Nanobody variants against a Pseudomonadota 5'(3')-deoxyribonucleotidase

The target was a 5'(3')-deoxyribonucleotidase from Pseudomonadota.

Target sequence: MLTVFIDMDDVLCDYSSKIKVHKQKNPDNAFPQSVPGFFRSLEPMDGALAAVELLRKNTNVEVYILTAPSTKNPLSYTEKRLWVEDKFGYEMTHNLIICSHKGLLKGDILIDDHASGRGQEFFEGKLIQFGNEEYPNWEAVLMSLPI

Starting nanobody, numbered sequentially along the chain: EVQLVESGGGLVQPGGSLRLSCAASGFTDDGGYVIHWVRRAPGKGEELVARIKPSIGLTYYADSVKGRFTISADISKNTAYLQMNSLRVEDTAVYYCARTDVGLSSKYRISYFDHWGQGTLVTVSS

Here is the predicted structure of the unmutated complex.
Amino acid sequence: MLTVFIDMDDVLCDYSSKIKVHKQKNPDNAFPQSVPGFFRSLEPMDGALAAVELLRKNTNVEVYILTAPSTKNPLSYTEKRLWVEDKFGYEMTHNLIICSHKGLLKGDILIDDHASGRGQEFFEGKLIQFGNEEYPNWEAVLMSLPI
Amino acid sequence: EVQLVESGGGLVQPGGSLRLSCAASGFTDDGGYVIHWVRRAPGKGEELVARIKPSIGLTYYADSVKGRFTISADISKNTAYLQMNSLRVEDTAVYYCARTDVGLSSKYRISYFDHWGQGTLVTVSS
């Protein structure tokens, strides 16, 4: 059984583009991610939905979503939960982990666009850094997995 | 001893079709590997043409061959195929089958491929 943790922001959903658009439209708002509805409205990253569904169908793989909350938006917990249900259905919400310290989790693979800052550097499994030269997109990630 | 053997190359007119095969033997793993087709045209470097991860059916195609070439695999026969349709003169090359073993690298660079066949020549000429 391969246990895979997948980050949300800039891995499954396009956080950075939404931040950029909001700052261009409302330069006086320093924290667009604190606007109600921000997290639930995020667009999926290219190939992300298909990748998660492919992994979930594999009986040798157990998929969890492991994401840090936005502490400046108390609704981020609820909206991340709703985003997961909206995109993957109710059953996937059982595999949602909202935690600020990713190094506390034990598993085989962590797919995350950051290598540090939320405890990723303490994760004892393999870190796949999403969006770097080695793993630029979901196709590259899927090609590399030991499945 | 591990081995990759290509077959199916030959001479064909523009617009024609060929099917290349890559037969694998001696490999003991049963998942996670990737099969690549690479071509080397006269006076040019190596070009990644297509690849497949047979365990999950995931495929990739170079822009130059999309819509004309189809990669597939038969896991039970340890064989990958490249169906080449609507062939053009610029498709003329030696075509190599290569394999990346179960690994943690997703790099597209040809230098990371672990095993190589000897190649099969495809000539597209009127």

All structures and outcomes were computed predictions, and none was tested by experiment.

In round 1, changing binder arginine 109 to asparagine in CDR3 left predicted binding about the same. Arg109 had formed a salt bridge with target Glu133, whereas the shorter, neutral asparagine made no lasting contact. The bridge apparently contributed little, and the starting design was kept.

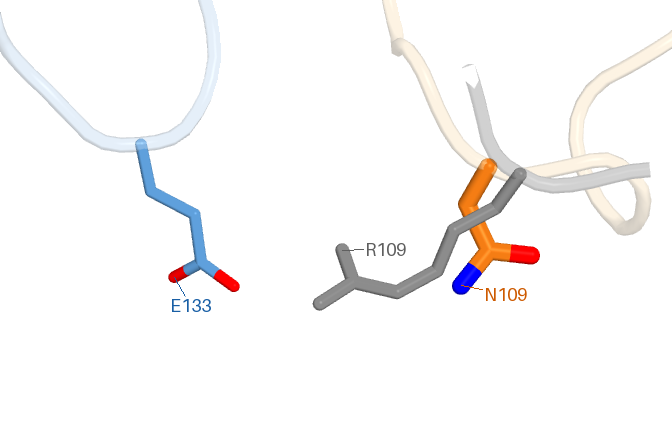
Arginine 109 to asparagine near target Glu133, with the old side chain gray, the new one orange and the target blue. The close-ups each come from a single predicted structure, whose polar contacts are dashed; the description keeps to bonds found in a majority of the models.

Round 2 changed glycine 32 to proline in CDR1 and gave a far better predicted binder. Glycine had only grazed the target, but the proline ring rested against target Pro146 and Ile147. The pose shifted, with binder Lys53 gaining a hydrogen bond to the backbone of target Leu142 and binder Leu104 leaving target Lys126. Added nonpolar contact and a stiffer loop may both have helped. Pro32 was carried forward.

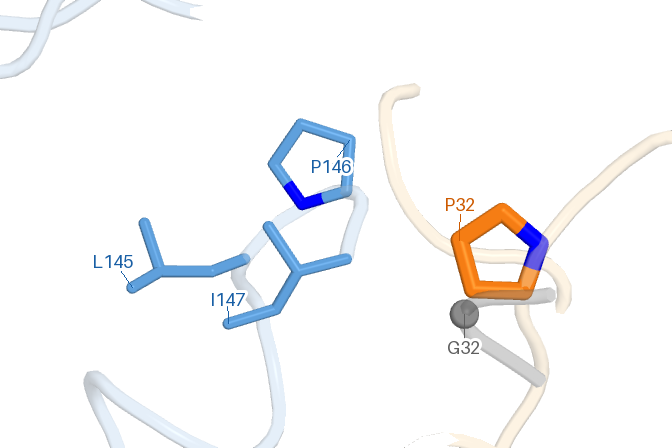
Glycine 32 to proline, with target Leu145, Pro146 and Ile147.

In round 3, leucine 104 to valine in CDR3 scored below the best design so far. Neither side chain touched the target consistently, so the contacts did not explain the decline.

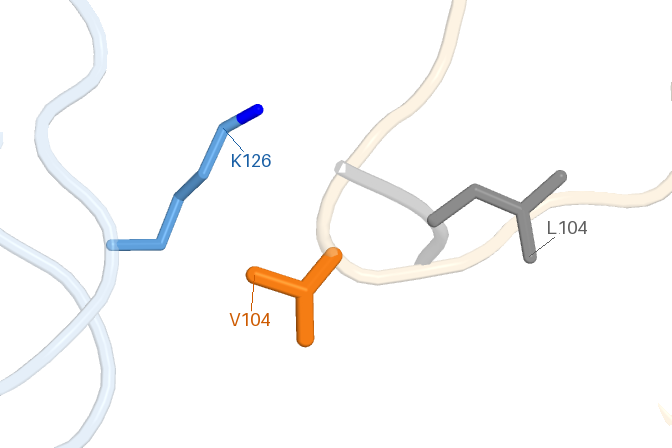
Leucine 104 to valine, with target Lys126.

Lysine 107 to proline in CDR3, tried in round 4, scored about level with the best design so far. Unlike lysine, proline lay against target Met143 and Ser144. In the shifted pose, binder Ser106 reached target Glu134 and binder Tyr108 reached target Pro136, while binder Ile56 lost target Leu54. These changes may have cancelled out, and the substitution was not kept.

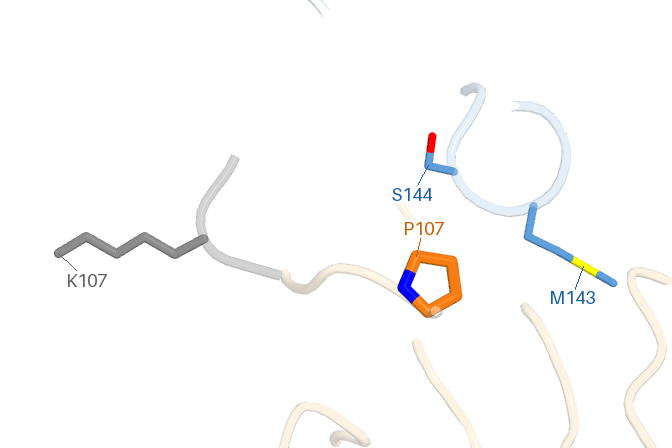
Lysine 107 to proline near target Met143 and Ser144, with the old binder laid onto the new pose.

Round 5 combined proline 54 to aspartate in CDR2 with leucine 104 to serine and lysine 107 to threonine in CDR3, producing a better predicted binder. Positions 54 and 104 had no stable contacts before or after. Thr107 settled against target Met143 and Ser144, binder Ser106 hydrogen-bonded to target Glu134, and binder Tyr108 gained contact with target Pro136 and Ala140. Closer seating of CDR3 plausibly helped, although no single substitution could be credited. All three were carried forward.

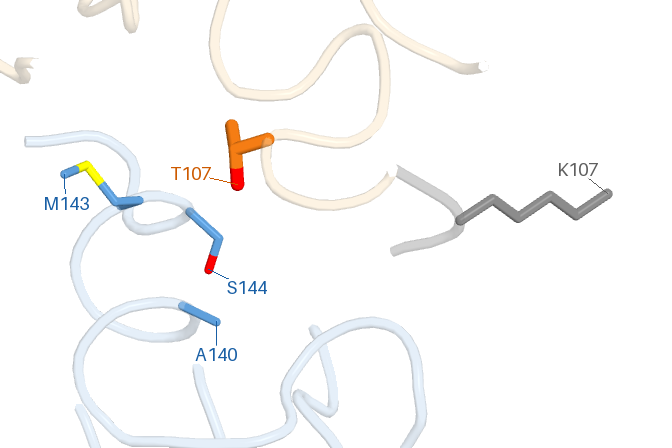
Lysine 107 to threonine near target Ala140, Met143 and Ser144, with the old binder laid onto the new pose.

In round 6, tyrosine 108 to proline in CDR3 made a far poorer predicted binder. The aromatic ring had covered target Glu134, Pro136 and Ala140, and proline held none of them. Binder Thr107 also lost target Met143, and the salt bridge from binder Arg109 broke, suggesting that the disturbance spread along the loop.

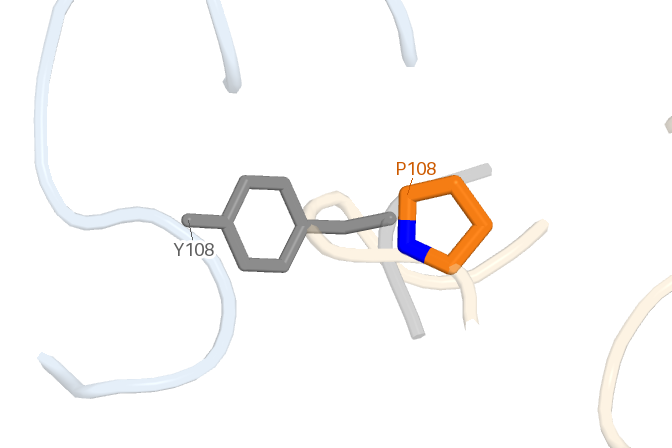
Tyrosine 108 to proline, with the old binder laid onto the new pose and no target residue near enough to draw.

Round 7, leucine 58 to histidine in CDR2, scored far below the best design so far. Leucine had nestled against target Leu142 and Met143, and the variant could not be placed reliably on the target. A polar imidazole probably suited this hydrophobic patch poorly.

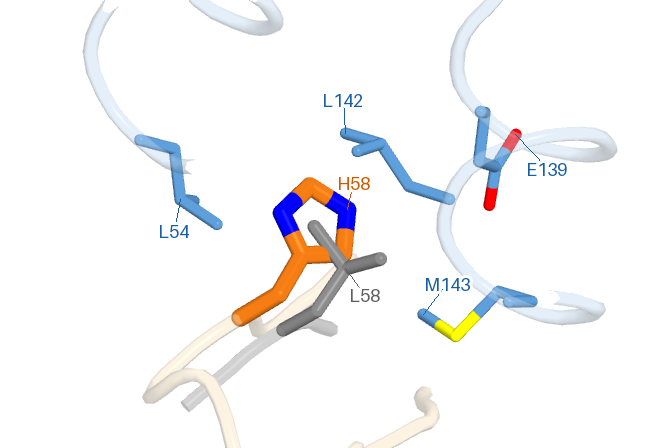
Leucine 58 to histidine, with target Leu54, Glu139, Leu142 and Met143.

Round 8 changed aspartate 54 to proline, threonine 107 to valine and tyrosine 112 to serine, with no clear effect on predicted binding. Valine, similar in shape to threonine, kept the contacts with target Met143 and Ser144, while binder positions 54 and 112 made no persistent ones. Binder Ser106 still touched target Glu134 but lost its hydrogen bond, and binder Arg109 lost its salt bridge, so neither bond seemed essential. The substitutions were not retained.

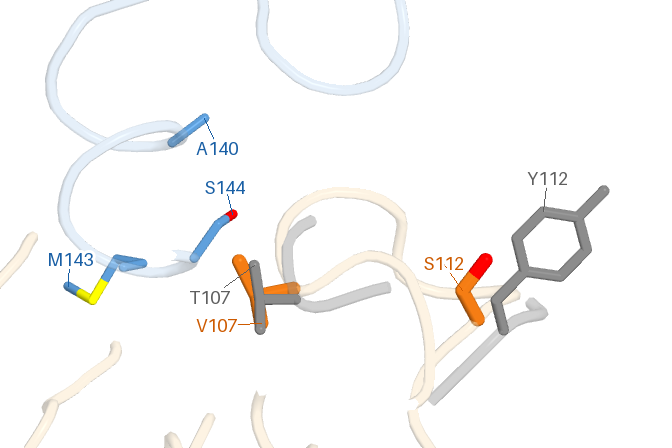
Threonine 107 to valine and tyrosine 112 to serine, with target Ala140, Met143 and Ser144.

Valine 102 to alanine in CDR3 gave a poorer predicted binder in round 9. Valine had leaned on target Pro146, which the smaller alanine scarcely reached. The lost nonpolar contact was the likely cost.

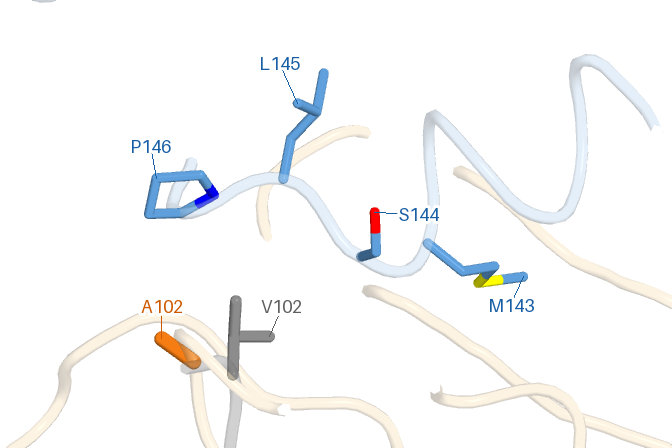
Valine 102 to alanine, with target Met143, Ser144, Leu145 and Pro146.

In round 10, arginine 51 to aspartate, lysine 53 to isoleucine and serine 55 to isoleucine, all in CDR2, together scored far below the best design so far. Arg51 had formed a salt bridge with target Glu139 and touched Met143. Lys53 had hydrogen-bonded to the target backbone at Leu142, Met143, Leu145 and Ile147, the last also bonded by binder Ser55. No dependable pose emerged for the variant. Aspartate would be expected to repel Glu139, and isoleucine side chains cannot form hydrogen bonds, but the effects could not be separated.

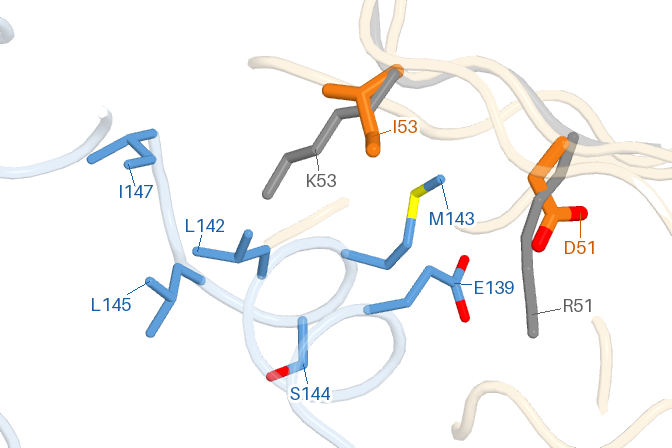
Lysine 53 to isoleucine and arginine 51 to aspartate, laid onto the earlier pose near target Glu139, Leu142, Met143, Leu145 and Ile147.

Round 11 joined valine 34 to tyrosine in CDR1 with lysine 53 to isoleucine and tyrosine 108 to tryptophan, and the result was a far poorer predicted binder. Val34 had contacted target Met143, Lys53 the nearby target backbone, and Tyr108 the patch around target Pro136. The variant's placement was uncertain. Lost hydrogen bonds, crowding by the larger rings, or both could have been responsible.

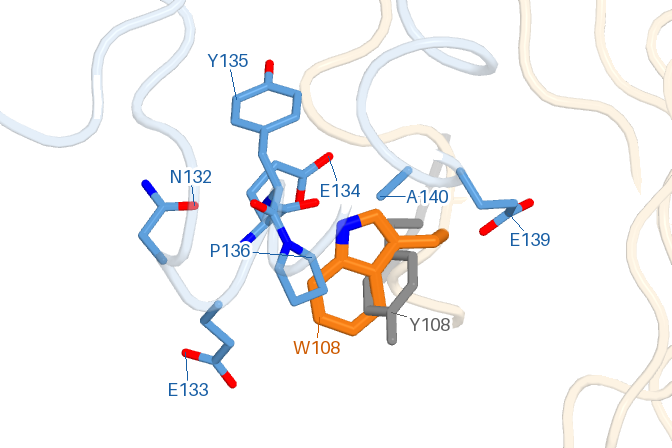
Tyrosine 108 to tryptophan, laid onto the earlier pose near target residues including Glu134, Pro136 and Ala140.

In round 12, tyrosine 108 to arginine scored far below the best design so far. Arginine still lay along target Glu134 and Pro136 but lost Ala140, and it formed no salt bridge despite the neighboring glutamates. A flexible, charged chain seemed a poor replacement for the flat ring.

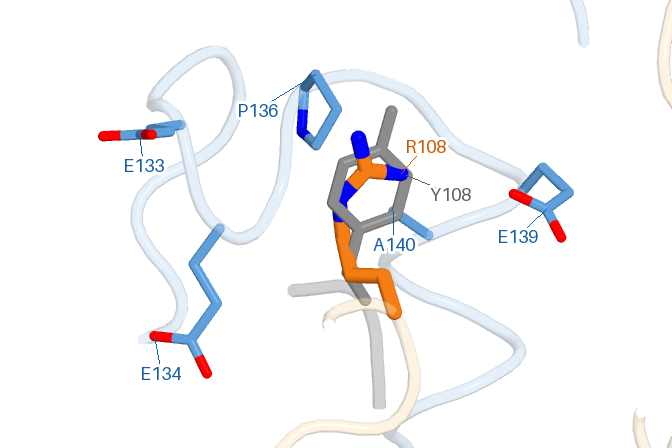
Tyrosine 108 to arginine, with target Glu133, Glu134, Pro136, Glu139 and Ala140.

Serine 105 to glycine in CDR3 yielded a better predicted binder in round 13. Neither residue had a stable target contact to account for this. Glycine allows backbone angles unfavorable to other residues and may have eased the loop's fit. Gly105 was carried forward.

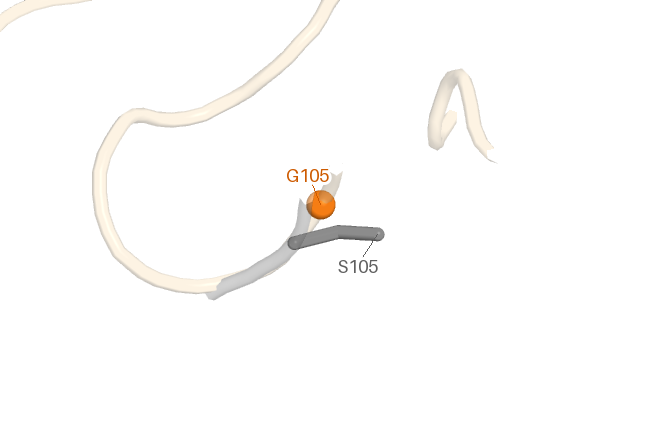
Serine 105 to glycine, with no target residue near enough to draw.

Round 14 changed threonine 107 to proline, tyrosine 108 to arginine and isoleucine 110 to serine, and scored far below the best design so far. Thr107 had touched target Met143 and Ser144 and hydrogen-bonded through its backbone to target Glu134, whereas proline merely brushed target Tyr135. Arg108 gave up target Pro136 and Ala140 and only skimmed Glu134, while position 110 stayed unengaged. Hydrogen bonds from binder Lys53 to target Ile147 and binder Ser106 to target Glu134 also disappeared. Given round 12, the arginine probably contributed to the decline.

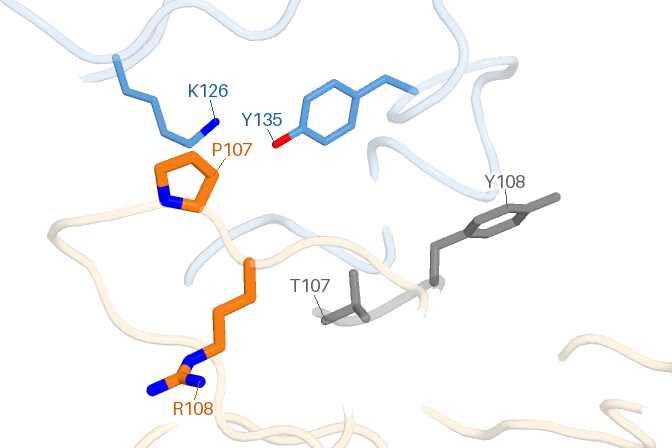
Tyrosine 108 to arginine and threonine 107 to proline near target Lys126 and Tyr135, with the old binder laid onto the new pose.

In round 15, lysine 53 to tyrosine produced a far poorer predicted binder, with no convincing pose. The lysine amine had bonded to the target backbone from Leu142 to Ile147, where a helix ends and exposes carbonyl oxygens. Neither a bulky, neutral tyrosine nor the earlier isoleucine would be expected to replace that positively charged cap.

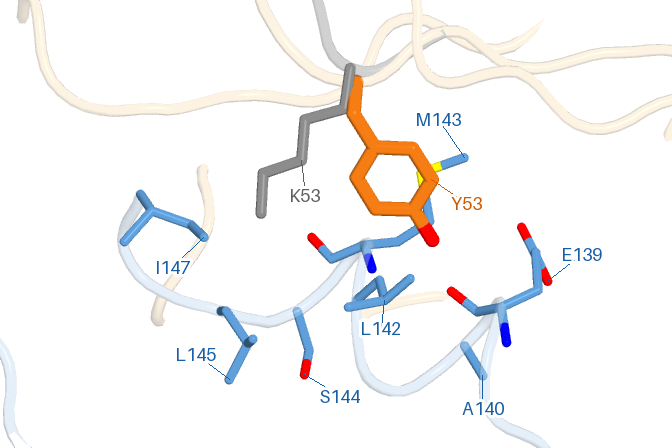
Lysine 53 to tyrosine, laid onto the earlier pose near target residues including Leu142, Met143, Leu145 and Ile147.

Tyrosine 108 to isoleucine, in round 16, scored below the best design so far. Isoleucine kept target Ala140 and reached Met143 but left Pro136, and binder Ser106 and Thr107 lost their hydrogen bonds to target Glu134. Nonpolar bulk apparently replaced only part of what the ring provided.

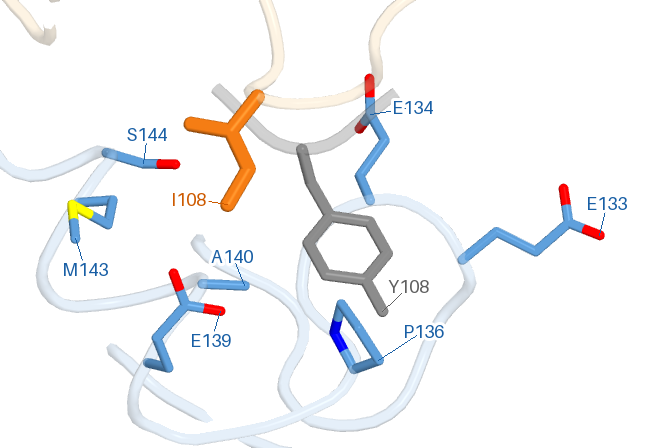
Tyrosine 108 to isoleucine, with target residues including Glu134, Pro136, Ala140 and Met143.

In round 17, leucine 58 to isoleucine gave a comparable predicted binder. Both side chains sat against target Leu142 and Met143. Alongside the histidine result, this suggested that hydrophobic character mattered more than exact branching. Leucine was kept.

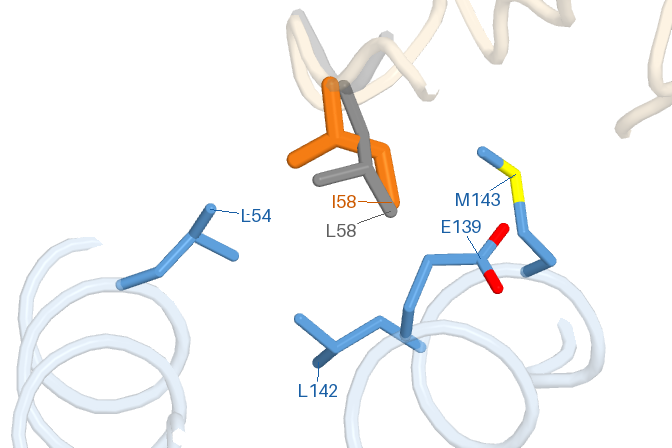
Leucine 58 to isoleucine, with target Leu54, Glu139, Leu142 and Met143.

The best design overall came from round 13 and was a far better predicted binder than the start. It carried glycine 32 to proline, proline 54 to aspartate, leucine 104 to serine, serine 105 to glycine and lysine 107 to threonine, and its interface was modelled with confidence.

Final sequence: EVQLVESGGGLVQPGGSLRLSCAASGFTDDGPYVIHWVRRAPGKGEELVARIKDSIGLTYYADSVKGRFTISADISKNTAYLQMNSLRVEDTAVYYCARTDVGSGSTYRISYFDHWGQGTLVTVSS

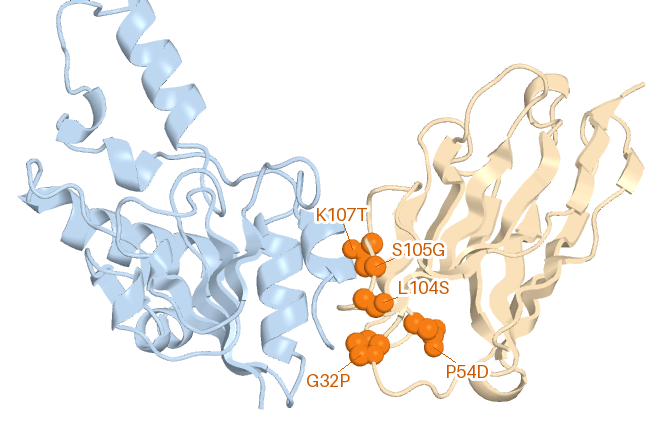
The final complex, with the target pale blue, the binder pale orange and side chains that differ from the start as orange spheres.

The predictions favored a binder that capped the target's last helix and covered the nonpolar surface from Leu142 to Ile147. On the binder, Lys53 and Ser55 supplied hydrogen bonds to the target backbone, while Arg51 and Tyr60 met target Glu139. Nonpolar binder side chains surrounded them: Pro32, Ile56 and Val102 at target Pro146 or Ile147, Val34 on target Met143, and leucine or isoleucine at 58 on target Leu142 and Met143. In CDR3, the predictions preferred tyrosine at 108, over target Pro136 and Ala140, and glycine at 105. They accepted threonine or valine at 107, and the Arg109 salt bridge appeared dispensable. They disfavored replacing binder Lys53 or Tyr108, putting histidine at 58, shrinking Val102, or exchanging leucine for valine at 104.